Designing an antibody against IbaG

The target is the acid stress protein IbaG. Its site runs along a lysine-rich helix near the start of the chain and into the following loop, with a tyrosine from another helix alongside.

Target sequence: MKYKKIEKLLKINICLEQVFVSGENNHINIVVIGDVFIGMNQVKRQQLVYEPLMKYFSDETIHSINIEAYSLKEWKKNKLLK

Starting antibody Fv: VH: EVQLLESGGGLVQPGGSLRLSCAASGFTVNDYWMGWVRQAPGKGLEWVSSIRPGVDVAYYADSVKGRFTISRDNSKNTLYLQMNSLRAEDTAVYYCAKMMPDGDNLAIDYWGQGTLVTVSS VL: DIQMTQSPSSLSASVGDRVTITCRASQYTDNPVNWYQQKPGKAPKLLIYSTDNLYSGVPSRFSGSGSGTDFTLTISSLQPEDFATYYCQQLDDLRFTFGQGTKVEIK

This is the structural model for those sequences.
Amino acid sequence: MKYKKIEKLLKINICLEQVFVSGENNHINIVVIGDVFIGMNQVKRQQLVYEPLMKYFSDETIHSINIEAYSLKEWKKNKLLK
Amino acid sequence: EVQLLESGGGLVQPGGSLRLSCAASGFTVNDYWMGWVRQAPGKGLEWVSSIRPGVDVAYYADSVKGRFTISRDNSKNTLYLQMNSLRAEDTAVYYCAKMMPDGDNLAIDYWGQGTLVTVSS
Amino acid sequence: DIQMTQSPSSLSASVGDRVTITCRASQYTDNPVNWYQQKPGKAPKLLIYSTDNLYSGVPSRFSGSGSGTDFTLTISSLQPEDFATYYCQQLDDLRFTFGQGTKVEIK
């Protein structure tokens, strides 16, 4: 439920091509892919993804959110190296 | 002021094609979720298609998937619906829709006046 | 896929009546519901978004409530301009589903 809700929230509020949400217990992993991130450093990317979560998603049981944000070109390169 | 002006409806034979246009003013089409909703004569509302802001990712009702294509032309601030392989059950008024996000929800905050598509032999 | 069933399909009411329209989702979801008004020959208009938020310019006699599978639109004191067809709508998995509509007619 919470992972599907986070995925929906991010898809609605950020210009993303793909969103993957996973995790265990109170630790959430988010991978987002979108050319909106081109020209953004990692701090800016984190802030962009965190903003709708902080504004619209409230779950006091979540202790950590890990965010990986890629452009489309970065994502294709990442998949080839792994 | 937000305005949506649909055009391109008309009478077409089964198997034919039409392209609907929605000229938008008062906002930038590429900044919002946009879509099409249809209404057969005397019937309720049926969602047809939506397109994401800023990216070329679209969604379709099962009844139109593979036959209809939603797109936009940002230079003209216009939304399109290409309708191929038309069937009698596609007969409806087609409304252009601008969507308003609210957290994990989308609502249609502006509707065009609609354009009539009639598919008849 | 989610289906939305409105009840009643139609009703007759007098000016000043309290009107309640219900909308039931076929499956439990954590999704909110939007409500629209449509008058004959006109495009729909948004009334309530995300279950209980009044859209800008909509009179305060309209209200929404609900959760889970059951949602309600209420008109506290029906006015002559409220005779229309009302639709609920839910967004699930980025697909829009409308109820079949409830026609509110003059008694």
């Amino acid at each position: 439920m919470k992972y599907k809700k986070i995925e929906k929230l991010l898809k609605i509020n950020i210009c993303l091509e793909q969103v993957f949400v996973s995790g265990e217990n109170n630790h959430i992993n988010i991978v987002v892919i979108g050319d909106v991130f081109i020209g953004m450093n990692q701090v800016k990317r984190q802030q962009l993804v965190y903003e709708p979560l902080m504004k619209y998603f409230s779950d006091e049981t979540i202790h950590s959110i890990n965010i990986e944000a890629y452009s489309l070109k970065e994502w294709k390169k990442n998949k080839l190296l792994k | 002021e937000v305005q949506l002006l649909e055009s391109g409806g008309g009478l077409v034979q089964p198997g034919g094609s039409l392209r609907l246009s929605c000229a938008a003013s008062g906002f930038t089409v590429n900044d919002y979720w946009m879509g099409w909703v249809r209404q057969a004569p005397g019937k309720g509302l049926e969602w047809v298609s939506s397109i994401r802001p800023g990216v070329d990712v679209a969604y379709y009702a099962d009844s139109v998937k593979g036959r209809f294509t939603i797109s936009r032309d940002n230079s003209k601030n216009t939304l399109y619906l290409q309708m191929n392989s038309l069937r009698a059950e596609d007969t409806a008024v087609y409304y252009c829709a601008k969507m308003m996000p609210d957290g994990d929800n989308l609502a249609i905050d502006y509707w065009g006046q609609g354009t009539l598509v009639t598919v008849s032999s | 896929d989610i289906q939305m069933t409105q009840s009643p399909s139609s009703l007759s009411a007098s000016v000043g009546d309290r009107v309640t329209i219900t909308c039931r989702a076929s499956q439990y979801t954590d999704n909110p519901v939007n409500w629209y008004q449509q008058k004959p020959g006109k495009a729909p208009k948004l009334l309530i978004y995300s279950t209980d938020n009044l859209y800008s310019g909509v009179p305060s006699r309209f209200s929404g409530s609900g959760s889970g599978t059951d949602f309600t639109l209420t008109i506290s004191s029906l006015q002559p301009e409220d005779f229309a067809t009302y639709y609920c709508q839910q967004l699930d998995d980025l697909r829009f589903t409308f109820g079949q509509g409830t026609k509110v007619e003059i008694k």

All structures and binding effects here are model predictions, and experiments might show otherwise. Numbering is sequential along each chain. Antibody residues are marked heavy or light, and unmarked residues belong to the target. The starting design is our current lead.

Does light D30W reduce predicted affinity? No, it leaves it about as it is. The CDR-L1 aspartate forms a salt bridge with K5, whereas tryptophan finds no lasting partner. That bridge seems dispensable here, and the current lead stays.

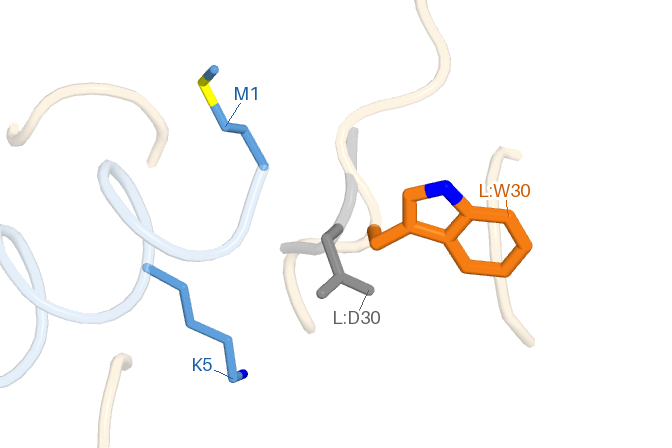
Light D30W near M1 and K5, with the old side chain gray, the new one orange and target residues blue. Each close-up shows one of several predicted models, with close polar atoms joined by dashes; the text counts only contacts that most of the models share.

Is the effect of heavy D104G, heavy L106F and light L91F positive, negative or null? Strongly negative, by prediction. Beforehand, heavy D104 contacts K5, K8 and L9, heavy L106 rests on I12, and light L91 meets K8. The variant cannot be placed reliably, so we cannot single out a cause.

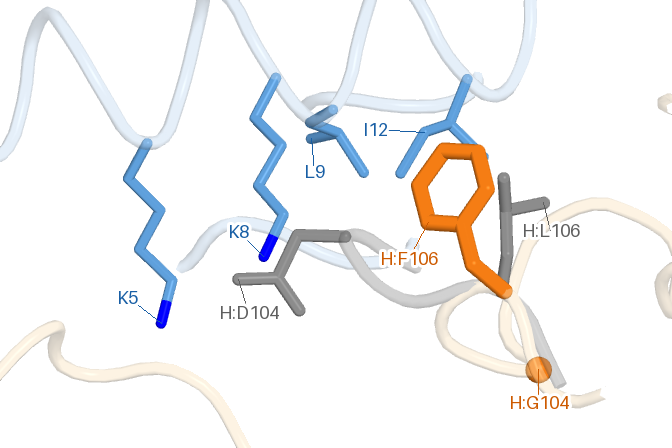
Heavy D104G and L106F, overlaid on the earlier pose, with K5, K8, L9 and I12.

How would heavy G103M and L106W change the interaction? They are predicted to weaken it greatly. The original glycine hydrogen-bonds through its backbone to N13, and the leucine touches I12. Two larger side chains may crowd CDR-H3, though no dependable pose confirms this.

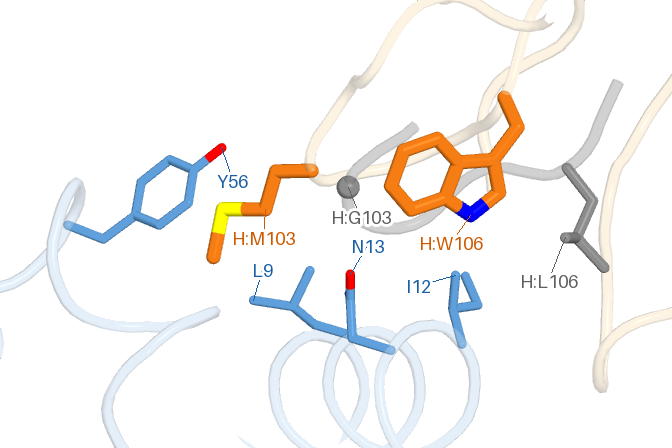
Heavy G103M and L106W with L9, I12, N13 and Y56.

Are heavy R52W and P53Y bad news for binding? No, the prediction is roughly neutral. The arginine's contacts with K11 and the L16 backbone give way to tryptophan lying along I12 through C15. Tyrosine trades the proline's C15 contact for a hydrogen bond to the N13 backbone. Gains and losses may cancel, and neither replacement is kept.

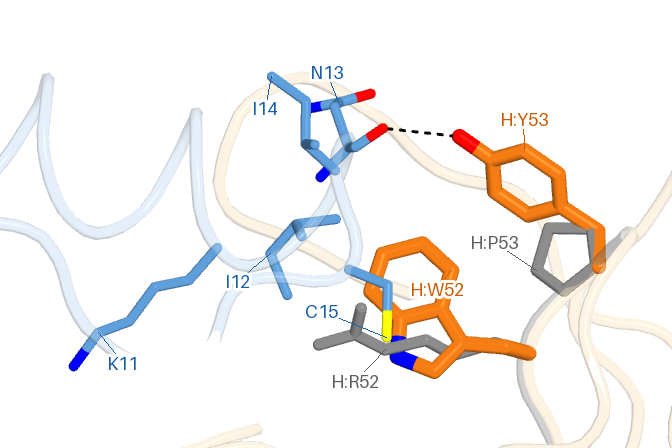
Heavy R52W and P53Y near K11 through C15, with the old binder overlaid on the new pose.

What are heavy R52L and light L94A likely to do to binding? Diminish it, the model says. They remove the arginine that bonds to the L16 backbone and trim the leucine covering K11 and I12. Either loss could matter, but the variant's placement is uncertain.

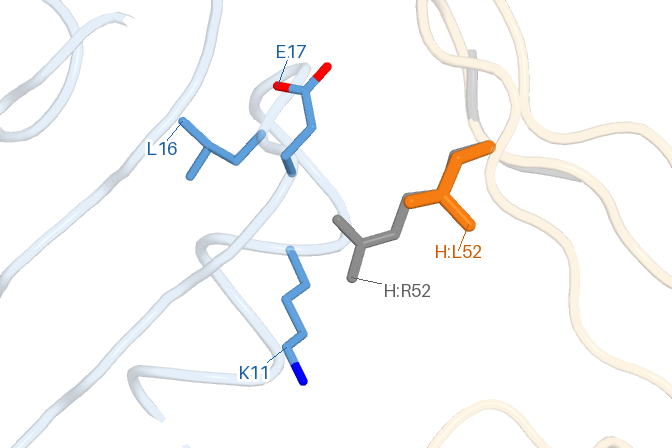
Heavy R52L, overlaid on the earlier pose, with K11, L16 and E17.

Would heavy G54S be a step backward? No, the prediction is more like standing still. Serine settles against C15, which glycine only grazes, but heavy V55 loses its own C15 contact. It looks like an even trade, and the starting design remains the current lead.

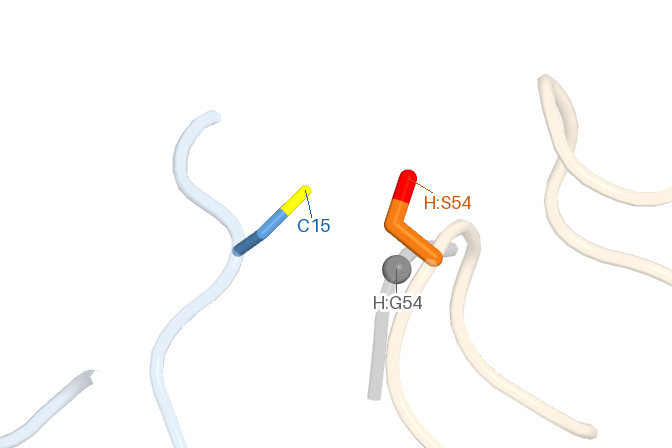
Heavy G54S beside C15.

Do heavy P101V and D104P reduce predicted affinity? No, they raise it. Valine turns a glancing contact with I12 into real packing. The new proline gives up the aspartate's K5 salt bridge and backbone hydrogen bond to K8, but nestles among K5, K8, L9 and Y56. Lysines have long hydrocarbon stems, so this patch may suit a nonpolar ring. Both replacements enter the current lead and share the credit.

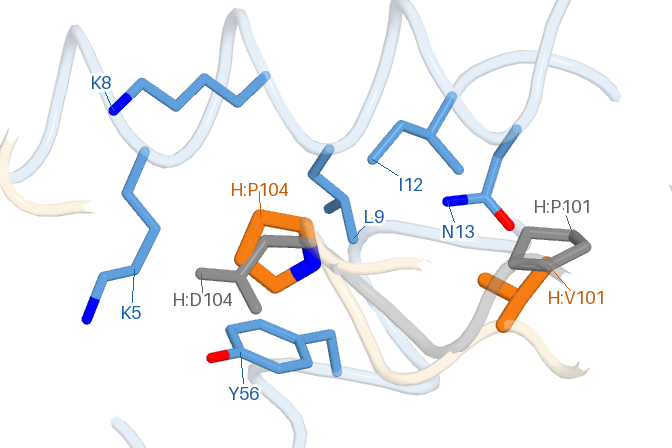
Heavy P101V and D104P with K5, K8, L9, I12 and Y56.

Is the effect of heavy D56N, heavy M100Y and light T29D positive, negative or null? Positive, as computed. Neither heavy position holds a target contact before or after. Light D29 keeps the threonine's backbone hydrogen bond to K8 and adds a salt bridge with K4, while light D93 gains one with K11. Charge pairing is a plausible reason, though this round does not isolate it. All three carry forward.

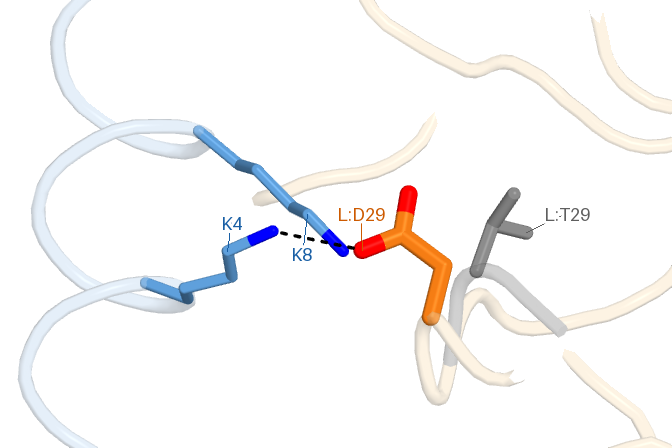
Light T29D with K4 and K8.

How would heavy P104D and light D29N change the interaction? They would weaken it sharply, in the model. The restored aspartate touches L9 and bonds through its backbone to K8, but lacks the proline's broader packing. The uncharged asparagine lets go of K4 and K8, and CDR-H2 contacts shift too. Both replacements may contribute, and we keep neither.

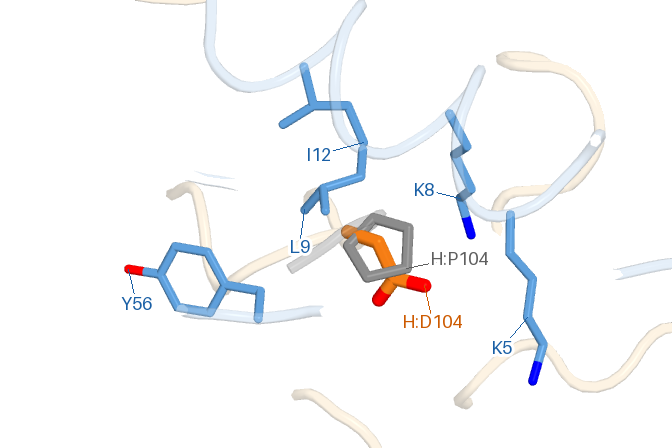
Heavy P104D with K5, K8, L9, I12 and Y56.

Are heavy V57F, P104G and N105S bad news? Yes, predicted binding suffers badly. Phenylalanine meets C15 as valine does, and serine, like asparagine, only brushes I12. The clearest change is glycine, which hardly reaches the patch that proline fills, making it the main suspect.

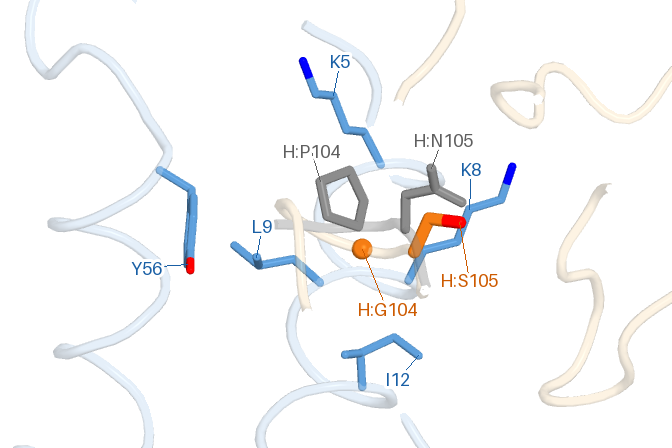
Heavy P104G and N105S with K5, K8, L9, I12 and Y56.

What are heavy R52Y, heavy P104K and light Y28R likely to do? Greatly diminish predicted binding. In the current lead, heavy R52 hydrogen-bonds to the backbones of K11, I12 and I14, heavy P104 sits against the helix, and light Y28 touches M1. Added positive charge near the lysines could be repelled, but without a trustworthy pose that remains conjecture.

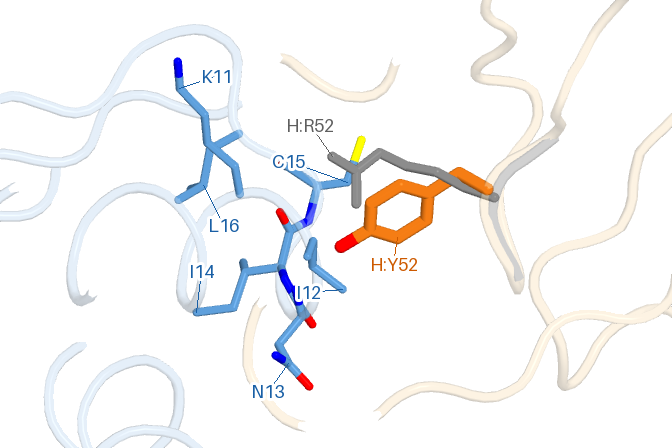
Heavy R52Y, overlaid on the earlier pose, with K11 through L16.

Would heavy V57D, light D29E and light D30E be a step backward? Yes, modelled binding becomes far worse. Heavy D57 still meets C15, light E29 retains the links to K4 and K8, and light E30 firms up a faint contact with M1. Heavy W33 does lose its packing against I12, but the contacts hardly explain so large a drop.

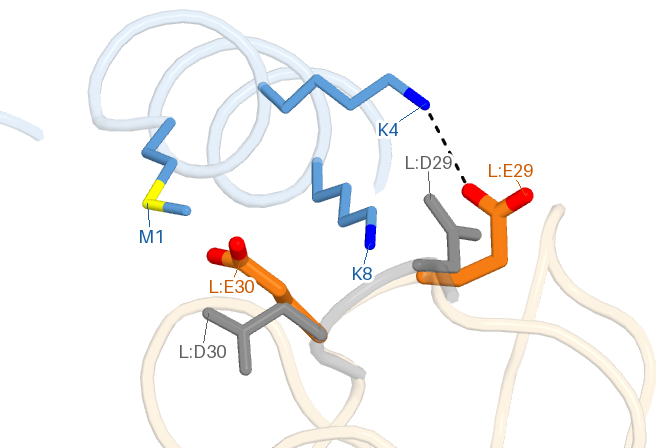
Light D29E and D30E with M1, K4 and K8.

Does light P32D reduce predicted affinity? No, it raises it. Proline has no regular partner here, whereas aspartate forms a salt bridge with K5. Nearby, light D30 gains packing against K4 and K5 and a backbone hydrogen bond to K5. This lone replacement earns the credit, probably by pairing charges and seating CDR-L1 more closely. It joins the current lead.

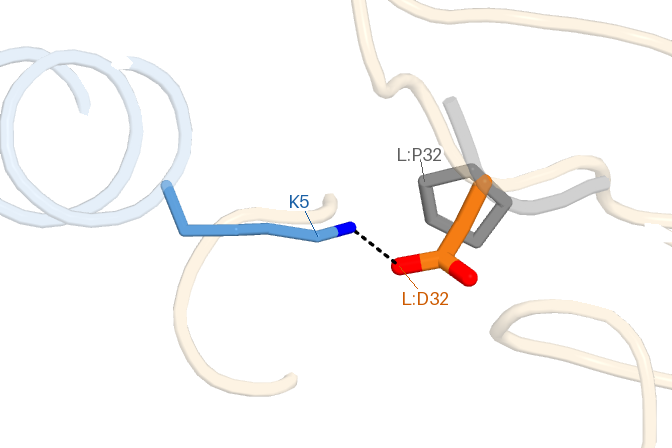
Light P32D beside K5.

Is the effect of heavy R52L alone positive, negative or null? Negative, by prediction. Arginine bonds to the backbones of K11, I12 and I14 and leans on C15, while leucine merely skims K11 and L16. Heavy P104 also slips off K5 and K8. Leucine apparently offers neither arginine's hydrogen bonds nor the broad surface that tryptophan supplies in the earlier round. Arginine stays.

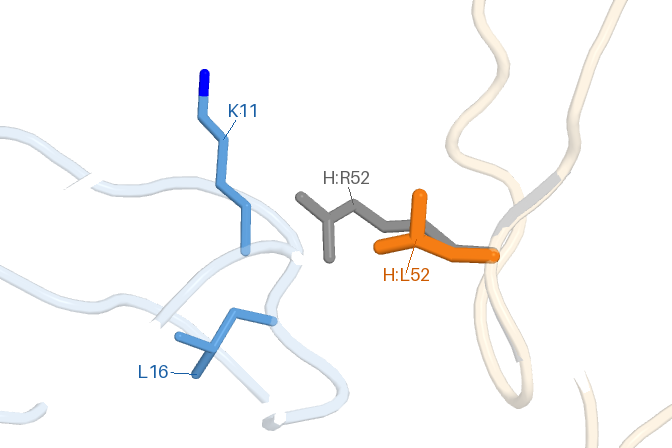
Heavy R52L near K11 and L16, with the old binder overlaid on the new pose.

How would heavy P104N, light D32Y and light L91Y change the interaction? They are expected to weaken it severely. Asparagine keeps the proline's contacts with K8 and L9 but misses K5 and Y56. Light Y32 forfeits the K5 salt bridge, while light Y91 still meets I12. Light D29 and D30 lose contacts too, suggesting that CDR-L1 loosens along with CDR-H3.

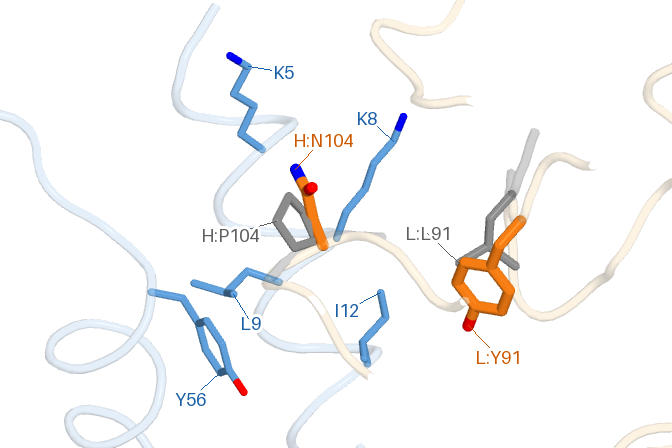
Heavy P104N and light L91Y with K5, K8, L9, I12 and Y56.

Are heavy P104V and light D93W bad news? Yes, predicted binding suffers. Valine preserves the proline's contacts except K5. Tryptophan spreads over K4, E7, K8 and K11 at the cost of the K11 salt bridge. The K5 bridge passes from light D32 to light D30, and heavy G103 loses its bond to N13. The extra packing seemingly fails to repay these losses, and neither replacement is kept.

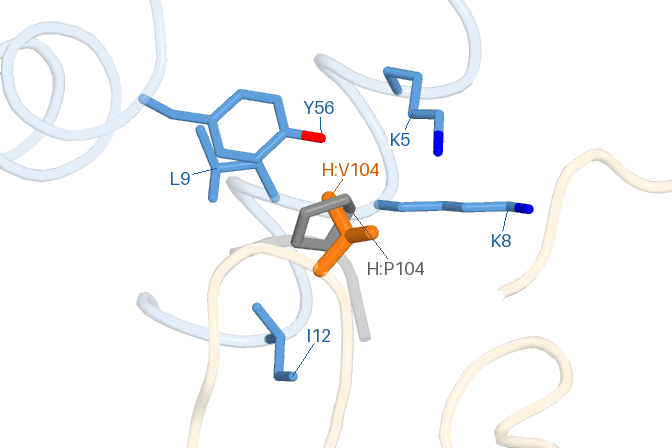
Heavy P104V with K5, K8, L9, I12 and Y56.

The best design therefore carries heavy D56N, M100Y, P101V and D104P with light T29D and P32D. It is predicted to bind far better than the start, with a confidently modelled interface.

Final sequence: VH: EVQLLESGGGLVQPGGSLRLSCAASGFTVNDYWMGWVRQAPGKGLEWVSSIRPGVNVAYYADSVKGRFTISRDNSKNTLYLQMNSLRAEDTAVYYCAKMYVDGPNLAIDYWGQGTLVTVSS VL: DIQMTQSPSSLSASVGDRVTITCRASQYDDNDVNWYQQKPGKAPKLLIYSTDNLYSGVPSRFSGSGSGTDFTLTISSLQPEDFATYYCQQLDDLRFTFGQGTKVEIK

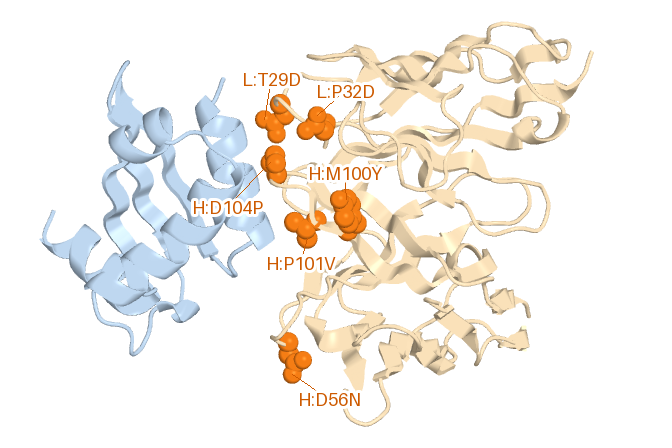
The whole final complex, with the target pale blue, the binder pale orange and side chains that differ from the start as orange spheres.

So what does IbaG want from a binder? The predictions favor well-placed aspartates facing its lysines: light D29 for K4 and K8, light D32 for K5, and light D93 for K11. They favor nonpolar cover for I12 from heavy W33, heavy V101, light L91 and light L94, and proline at heavy 104 against K5, K8, L9 and Y56. Toward the loop, heavy G103 bonds to N13, heavy R52 holds the target backbone, and heavy V55 and V57 rest on C15.

They argue against leucine at heavy 52, and against assuming that more bulk or more acid will help. Every variant that gives up heavy P104 also fares worse, although each carries other replacements. What the predictions favor is compact packing on the helix, with negative charge placed where a lysine can reach it.